Client: The site I am looking at has a phenylalanine jutting from a helix, with a leucine and a methionine nearby. It belongs to a response regulator from the Patescibacteria group, possibly just one domain of it, and the binder is a nanobody.

The target is: MDKNVFLIEDDRFLREMLSQKLSEQKIKVDVAMDGKTALEMVKTIKPDLVLSDLLLPDVDGFDILAEIQKNPNFANVPVLVLSNLDRMEDIKRAKDLGAKDFMVKSNFTSNEIVAKVKEFLKI

The starting nanobody is: QVQLVESGGGSVQPGGSLRLSCVVSGYTDGIYLRGWFRQVPGKGLEWVSGIERAGDDAYYADSVKGRFTISQDNAKNTVYLQMNSLKPEDTAMYYCAASIYGSPGRRTLHYWGKGTQVTVSS

Predicted complex (target, then binder):
Amino acid sequence: MDKNVFLIEDDRFLREMLSQKLSEQKIKVDVAMDGKTALEMVKTIKPDLVLSDLLLPDVDGFDILAEIQKNPNFANVPVLVLSNLDRMEDIKRAKDLGAKDFMVKSNFTSNEIVAKVKEFLKI
Amino acid sequence: QVQLVESGGGSVQPGGSLRLSCVVSGYTDGIYLRGWFRQVPGKGLEWVSGIERAGDDAYYADSVKGRFTISQDNAKNTVYLQMNSLKPEDTAMYYCAASIYGSPGRRTLHYWGKGTQVTVSS
Repeated sequence: MDKNVFLIEDDRFLREMLSQKLSEQKIKVDVAMDGKTALEMVKTIKPDLVLSDLLLPDVDGFDILAEIQKNPNFANVPVLVLSNLDRMEDIKRAKDLGAKDFMVKSNFTSNEIVAKVKEFLKI
Repeated sequence: QVQLVESGGGSVQPGGSLRLSCVVSGYTDGIYLRGWFRQVPGKGLEWVSGIERAGDDAYYADSVKGRFTISQDNAKNTVYLQMNSLKPEDTAMYYCAASIYGSPGRRTLHYWGKGTQVTVSS
């Protein structure tokens, strides 16, 4: 069965790059380009993993984490954060809202991000 | 602030080649992705190719894969797009773009050049 990643990212270069690299690994990608779209998609999608930015143009990314945390359809879905936020209190808040890992964008290449996704997908 | 200046556009016959250059100036330390978009008049903006500043990893739209090669010279803050086997459907305004880490706690910023015209016609 192909794995499915829900990618929440407003940076088009990063979306295109990650979508291409994940597809090369036989991973389907559903994309939300902003927080409003992400909140709507959370109501209906069933991904195997969420990869989410917290800094979005329209909504607070922590509200998205909170919505996912309380949704029983996501109870066994790992949530990984990929964000420019790097303060200890933001990282702790994301983990308190259910994030399994927090990646600061400047610390990771695209290949390292894909490796983390595969680790949590157990592939 | 960041400025991007494209060059190398022009007219060429089908099957020909062009090399686009994009010189990036200003605050460049935060750049993590650079690449190219294109726009045919009356149509939407199409992503063409991108390259990670660190590690030189490159990626391409399906429509150009195998024909176009993106590369970079980080010492010159320059990104290149080698376009081979050009087709009439490659005719477009080509825009250089960069994704830049903002200040801590800020969203990624995007900067765009003014574009360079590529025309492929017999």

How do they meet?

Consultant: All structures here are models, so every effect on binding is a prediction, not a measurement. Numbering runs sequentially along each chain, without an antibody scheme. That phenylalanine is the target's Phe13, surrounded by the binder's Leu33, Phe37, Trp47 and Ala97. The binder's CDR2 loop lies by the target's Met17, Lys21 and Ser110, while CDR3 reaches the acidic Asp10 and Asp11.

Client: What does Arg106Ser in the binder's CDR3 do?

Consultant: Computed binding is essentially unchanged, and the starting design stays. Arginine and serine both hydrogen-bond to the target's Asn84 through their backbone, which probably makes the side chain unimportant.

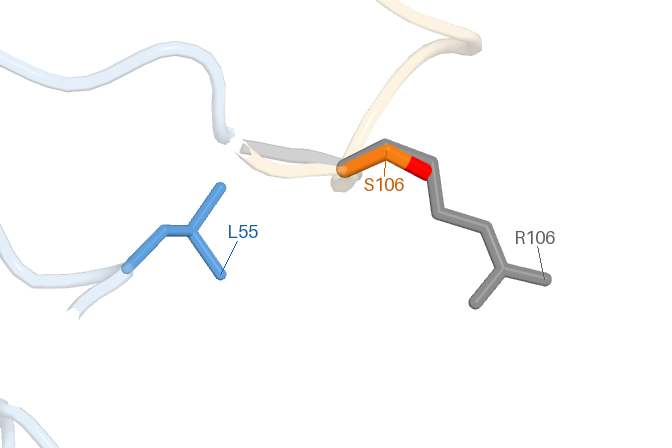
Arg106Ser is shown near Leu55, with the old side chain gray, the new one orange and the target blue. These views use one predicted model apiece and draw its polar contacts as dashes; the discussion ignores those that don't recur across predictions.

Client: How about Gly35Tyr/Tyr59His, in CDR1 and CDR2?

Consultant: Predicted affinity falls, so the pair is dropped. The binder's Gly35 grazes the target's Phe13, and its Tyr59 rests on Met17. A ring replacing glycine might crowd Phe13, but the candidate has no reliable pose, and neither edit can be singled out.

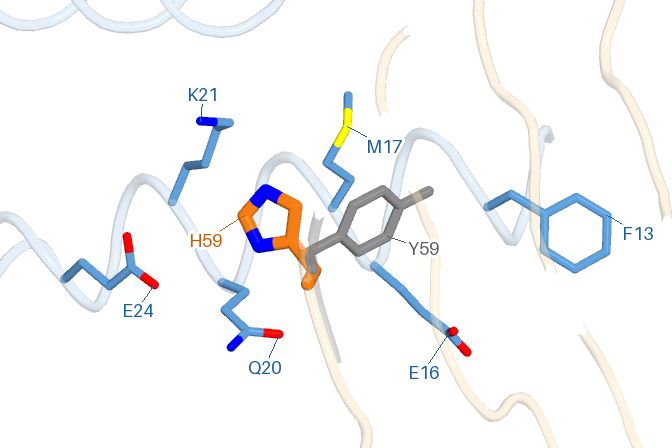
Tyr59His is shown with the target's Phe13, Glu16, Met17, Gln20 and Lys21.

Client: And Arg34Met/Tyr59Ser, in the same loops?

Consultant: The modelled interface improves, making this the best design so far. Binder position 34 only brushes the target's Phe13 either way. Serine at 59 gives up tyrosine's packing on the target's Met17, and the binder's Glu52 shifts from Met17 to Thr109. Meanwhile the binder's Trp47 settles against Met17, and its Asp62 hydrogen-bonds to Gln20. A smaller residue may let these neighbors approach, though this candidate cannot separate the edits.

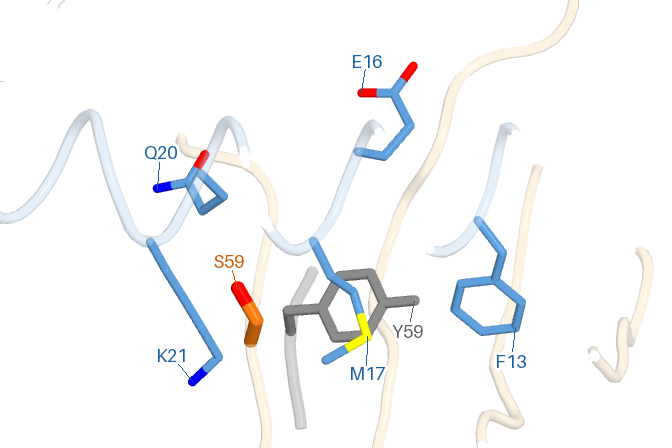
Tyr59Ser appears beside the target's Met17, Gln20 and Lys21.

Client: What happens with His110Glu in CDR3?

Consultant: Computed binding goes up, and the edit is kept. Histidine leans on the target's Asp11 and hydrogen-bonds to it. Glutamate instead accepts a hydrogen bond from the backbone of the target's Arg12, which apparently outweighs having its negative charge close to Asp11.

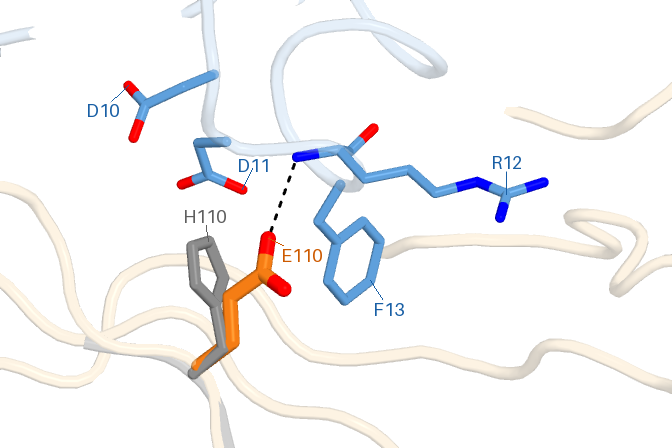
His110Glu is drawn with the target's Asp10, Asp11, Arg12 and Phe13.

Client: What about Ile100Val, also in CDR3?

Consultant: Predicted affinity holds level, so isoleucine stays. Neither side chain makes lasting contact with the target, so trimming a methyl group probably goes unnoticed.

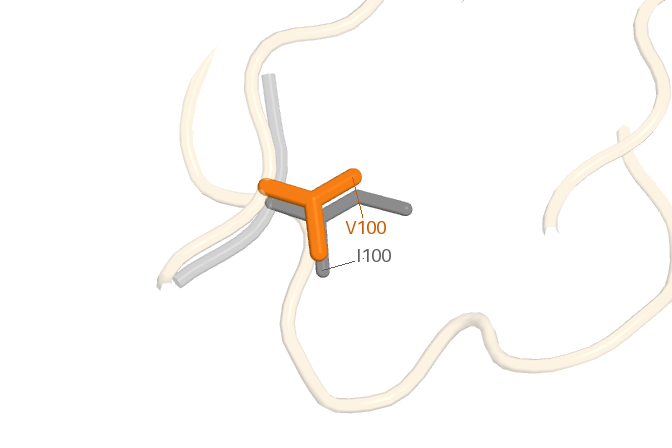
Ile100Val is shown with no target residue close enough to draw.

Client: And Arg106Glu in that loop?

Consultant: The modelled interface is about the same, and the edit is not adopted. The backbone bond to the target's Asn84 survives the charge reversal, as it does with serine.

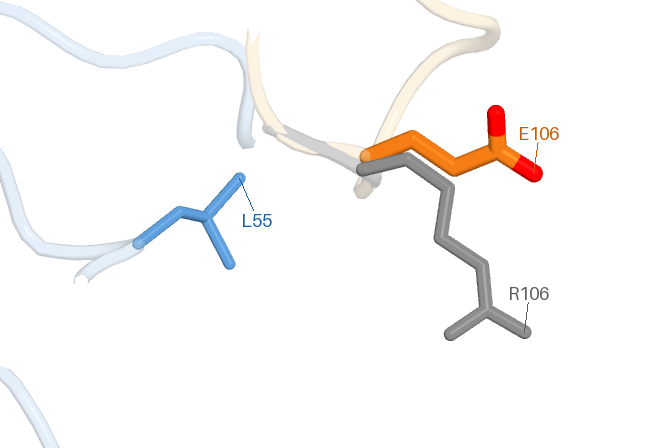
Arg106Glu is shown near the target's Leu55.

Client: How does Arg107Tyr/Thr108Ile, next along CDR3, fare?

Consultant: It is far less likely to bind, by the model, and is discarded. The binder's Arg107 forms a salt bridge with the target's Asp10 and lies along Leu55, Leu56 and Pro57. Its Thr108 touches Asp11 and hydrogen-bonds to Asn84. Tyrosine lacks the charge and isoleucine the hydroxyl, so either could matter, but no dependable pose emerges to show new contacts.

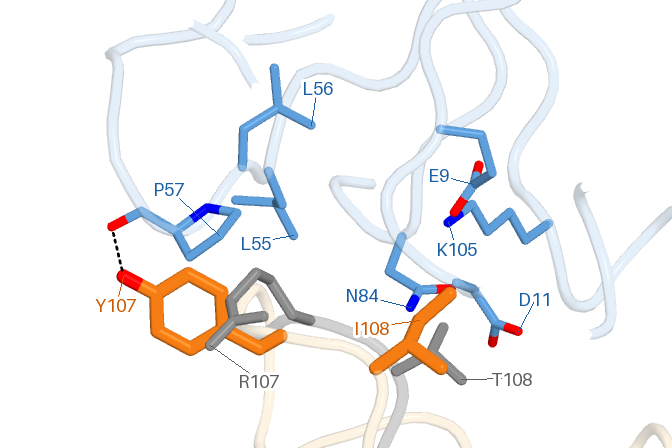
Arg107Tyr/Thr108Ile is shown among the target's Asp11, Leu55, Leu56, Pro57 and Asn84.

Client: What of Ser59Tyr/Ser99Glu, in CDR2 and CDR3?

Consultant: Computed binding goes down sharply, and neither edit is kept. Glutamate reaches the target's Phe13 but replaces serine's hydrogen bond to Asp11 with a meeting of like charges. Tyrosine presses on the target's Met17, Gln20 and Lys21 and bonds to Ser110, while the binder's Trp47 loses Met17 and Gln20, and its Asp62 loses Gln20. Either edit could be responsible.

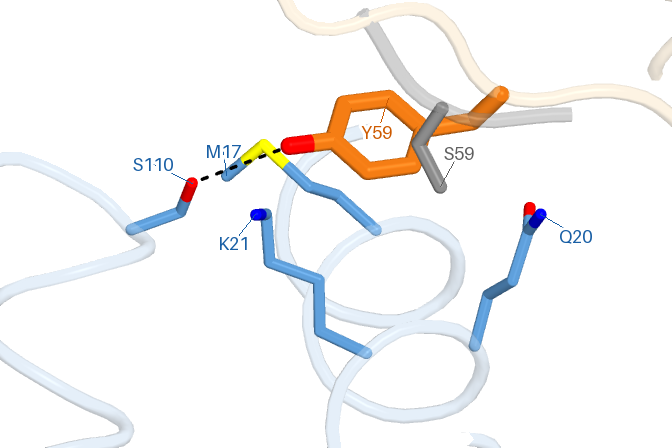
Ser59Tyr is drawn with the target's Met17, Gln20, Lys21 and Ser110.

Client: And Gly50Val/Glu52Trp, both in CDR2?

Consultant: The pair is predicted to weaken binding and is set aside. Valine fills the space by the target's Phe13 and Met17, and tryptophan spreads over Leu14, Met17 and Phe108 through Ser110. But glutamate's hydrogen bonds to the target's Ser110 side chain and backbone vanish. The added packing seems not to repay that loss, even with the binder's Asp57 now bonding to Ser110, or the bulk may fit poorly.

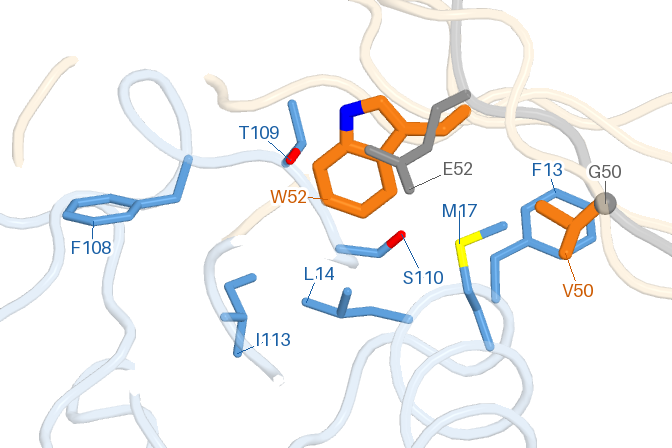
Gly50Val/Glu52Trp is shown with the target's Phe13, Leu14, Met17, Phe108, Thr109 and Ser110.

Client: What does Ser59Tyr do alone?

Consultant: Predicted affinity falls steeply, so serine stays. Where serine only skims the target, tyrosine lies against Met17 and Lys21 and bonds to Ser110. However, the binder's Trp47 loses Met17 and its Asp62 loses Gln20. This suggests that serine contributes to the earlier gain with Arg34Met.

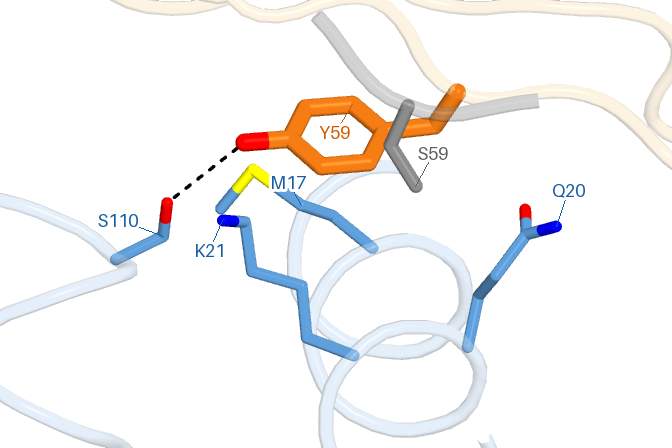
Ser59Tyr appears against the target's Met17, Gln20, Lys21 and Ser110.

Client: How about Tyr32His/Arg107Val, in CDR1 and CDR3?

Consultant: The modelled interface deteriorates, and the best design so far stands. Histidine loses tyrosine's hydrogen bond to the target's Asp11. Valine, short and uncharged, keeps only the target's Leu55 and forfeits the Asp10 salt bridge. Both candidates replacing the binder's Arg107 fare poorly, which hints at its value, although each carries another edit.

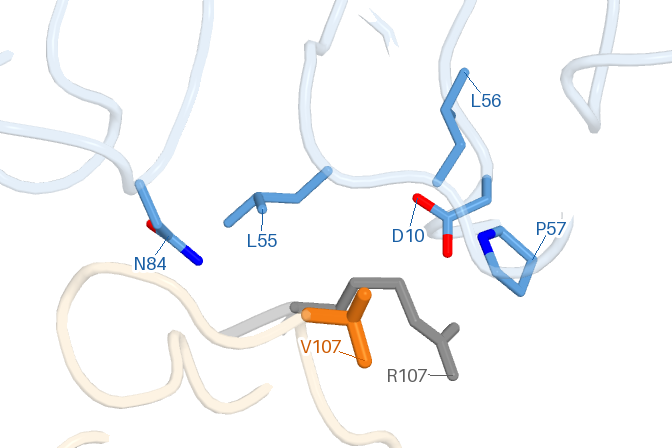
Arg107Val is shown with the target's Asp10, Leu55, Leu56, Pro57 and Asn84.

Client: And Tyr32Arg/Gly55Asp, in CDR1 and CDR2?

Consultant: This candidate is more likely to bind, by the model, and becomes the best design so far. Arginine gives up tyrosine's bond to the target's Asp11 and bonds to the backbone of Lys105 and Phe108, whose carbonyl oxygens suit a long hydrogen-bond donor. Aspartate just reaches the target's Thr109 and Asn111, where glycine has no stable contact. The binder's Ser99 and Glu110 also gain contact with Phe13. Arginine looks the likelier contributor, but it is not isolated.

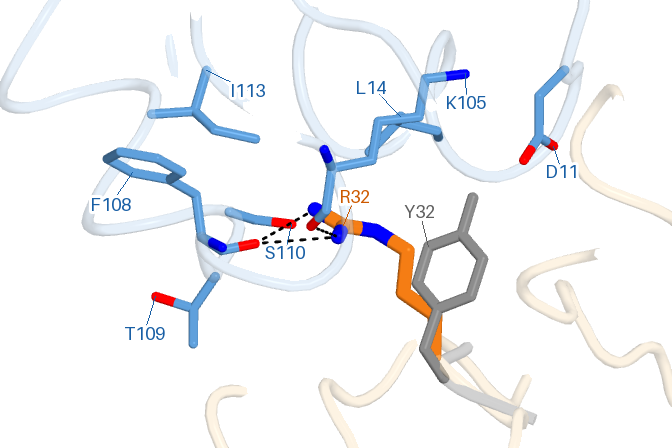
Tyr32Arg is drawn with the target's Asp11, Leu14, Lys105 and Phe108.

Client: What does Ser59Tyr do in this version?

Consultant: Computed binding drops a long way, and serine is retained. Tyrosine turns a light touch into packing on the target's Met17 and Lys21, with hydrogen bonds to Lys21 and Asn111. Nothing is lost elsewhere, so the contacts do not explain the fall.

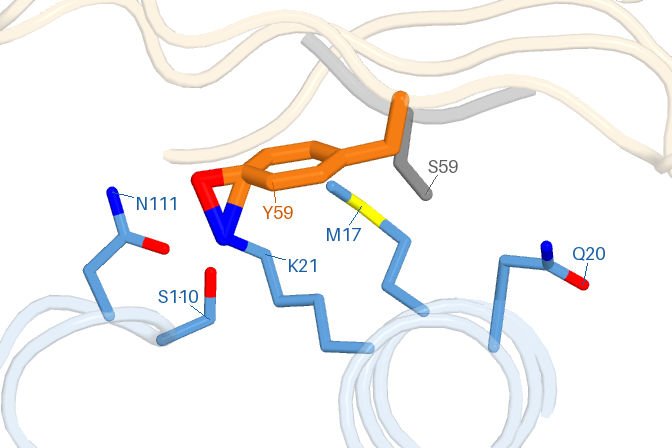
Ser59Tyr is shown beside the target's Met17, Gln20, Lys21, Ser110 and Asn111.

Client: What about Tyr101Leu/Thr108Tyr in CDR3?

Consultant: Predicted affinity rises, and both edits carry forward. Leucine covers the target's Lys105 and Ser106 as tyrosine does. The new Tyr108 trades threonine's bonds to the target's Asn84 and Lys105 for one to the Asp10 backbone, and lies across Asp10 and Asp11. The binder's Gly102 and Ser103 backbones take up Asn84, while its Glu110 loses its backbone bonds but also escapes Asp11's charge. The loop seems to settle better, with credit going to the pair.

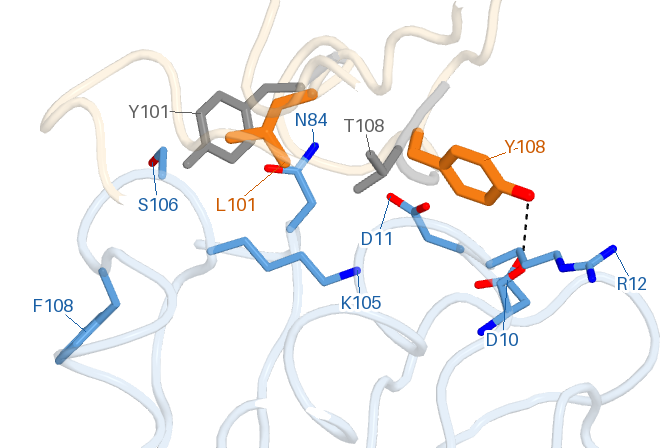
Tyr101Leu/Thr108Tyr is shown with the target's Asp10, Asp11, Asn84, Lys105 and Ser106.

Client: And Ser59Tyr alongside that CDR3?

Consultant: The modelled interface deteriorates badly, so the edit is left out. Tyrosine leans on the target's Met17 and bonds to Lys21, which serine only grazes. The binder's Asp62, Leu101 and Gly102 lose Gln20, Lys105 and Asn84 respectively, suggesting that the whole nanobody shifts, despite some new contacts elsewhere.

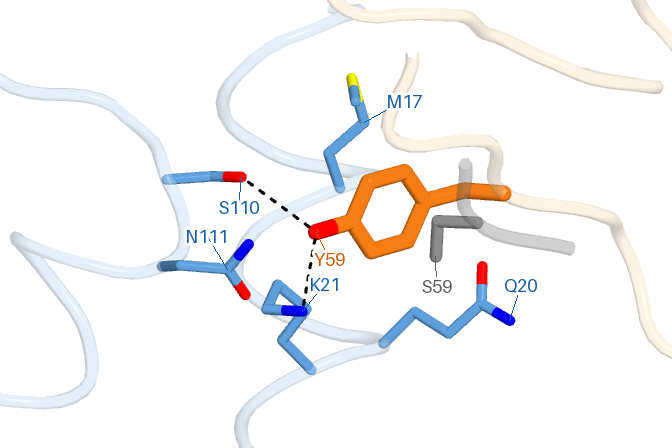
Ser59Tyr is drawn near the target's Met17, Gln20, Lys21, Ser110 and Asn111.

Client: How does Ile51Trp in CDR2 turn out?

Consultant: It is predicted to strengthen binding and joins the best design so far. Isoleucine hardly meets the target's Met17, and tryptophan has no persistent target contact. Nearby, though, the binder's Glu52 now nestles against Ser110 and its Asp55 against Thr109. The effect may be indirect, through the loop's shape.

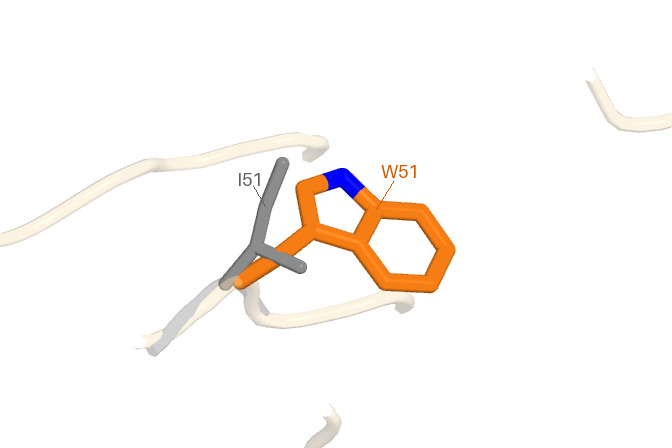
Ile51Trp is shown with no target residue within drawing range.

Client: And Gly50Asp/Gly102Arg, in CDR2 and CDR3?

Consultant: Computed binding goes down heavily, and both glycines stay. Aspartate forms a salt bridge with the target's Lys21 but puts a charge against nonpolar Met17. Arginine loses glycine's backbone bond to the target's Asn84 and finds no replacement. The binder's Leu33 leaves Leu14, and its Phe37 and Leu45 leave Arg12. As with valine, a side chain at 50 may be intruding, though neither is tested alone.

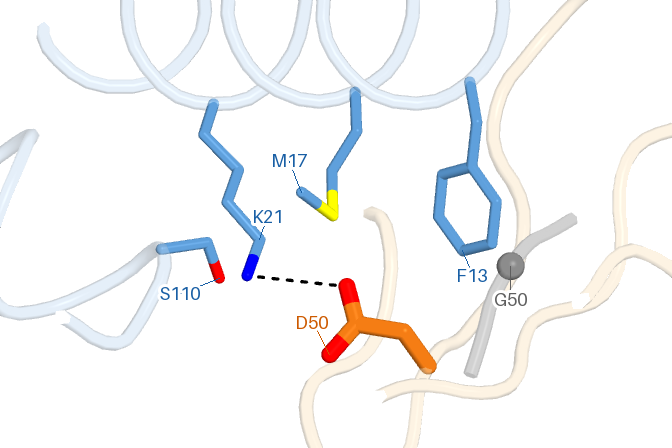
Gly50Asp is shown with the target's Phe13, Met17, Lys21 and Ser110.

Client: What does Ser59Tyr do with Trp51 present?

Consultant: Predicted affinity falls markedly, and serine remains. Unlike serine, tyrosine sits firmly on the target's Met17 and Lys21, bonding to Lys21 and Ser110. The binder's Trp47 loses Met17 and its Leu45 loses Arg12. The ring may wedge the surfaces out of their preferred fit, although the lost contacts vary between candidates.

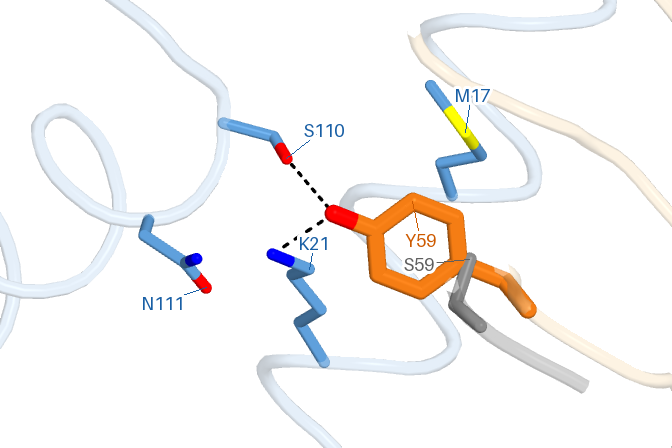
Ser59Tyr appears with the target's Met17, Lys21, Ser110 and Asn111.

Client: Which design is best overall?

Consultant: The one carrying Tyr32Arg/Arg34Met/Ile51Trp/Gly55Asp/Tyr59Ser/Tyr101Leu/Thr108Tyr/His110Glu. Its predicted affinity is far above the start's, and its interface is modelled with confidence.

Its sequence is: QVQLVESGGGSVQPGGSLRLSCVVSGYTDGIRLMGWFRQVPGKGLEWVSGWERADDDASYADSVKGRFTISQDNAKNTVYLQMNSLKPEDTAMYYCAASILGSPGRRYLEYWGKGTQVTVSS

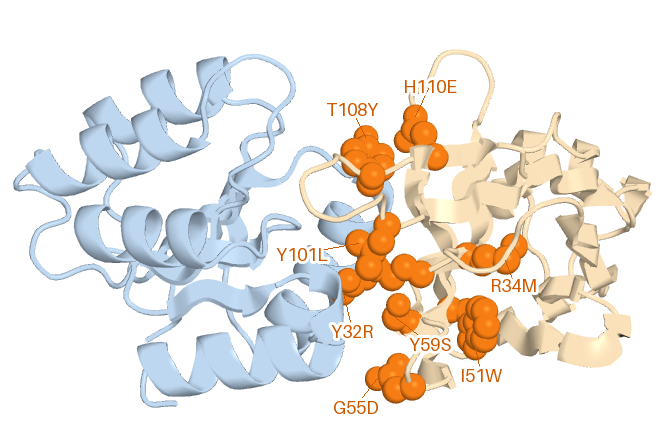
The whole complex shows the target pale blue and the binder pale orange, with side chains that differ from the start as orange spheres.

Client: So what does this target want from a binder?

Consultant: The predictions favor a nonpolar cradle for the target's Phe13 and Met17, built from the binder's Leu33, Phe37, Trp47 and Ala97, with small residues at 35, 50 and especially 59. Around it, the best design places acidic binder residues: Glu52 at the target's Ser110, Asp55 at Asn111, Asp57 at Lys21 and Asp62 at Gln20. Its Arg32 bonds to the backbone of the target's Lys105 and Phe108.

In CDR3, the models favor Arg107 and Tyr108 against the target's Asp10, Ser99 at Asp11, Leu101 over Lys105, and a backbone able to bond to Asn84. Binder position 106 tolerates varied side chains, while glutamate at 110 and tryptophan at 51 each improve computed binding when introduced, though neither has a steady contact in the best design.

The clearest thing to avoid is tyrosine at binder position 59, which lowers predicted affinity despite its extra contacts. On evidence from paired edits only, the predictions also argue against filling the glycines at 35, 50 and 102, putting an acid at 99, or replacing Glu52 or Arg107.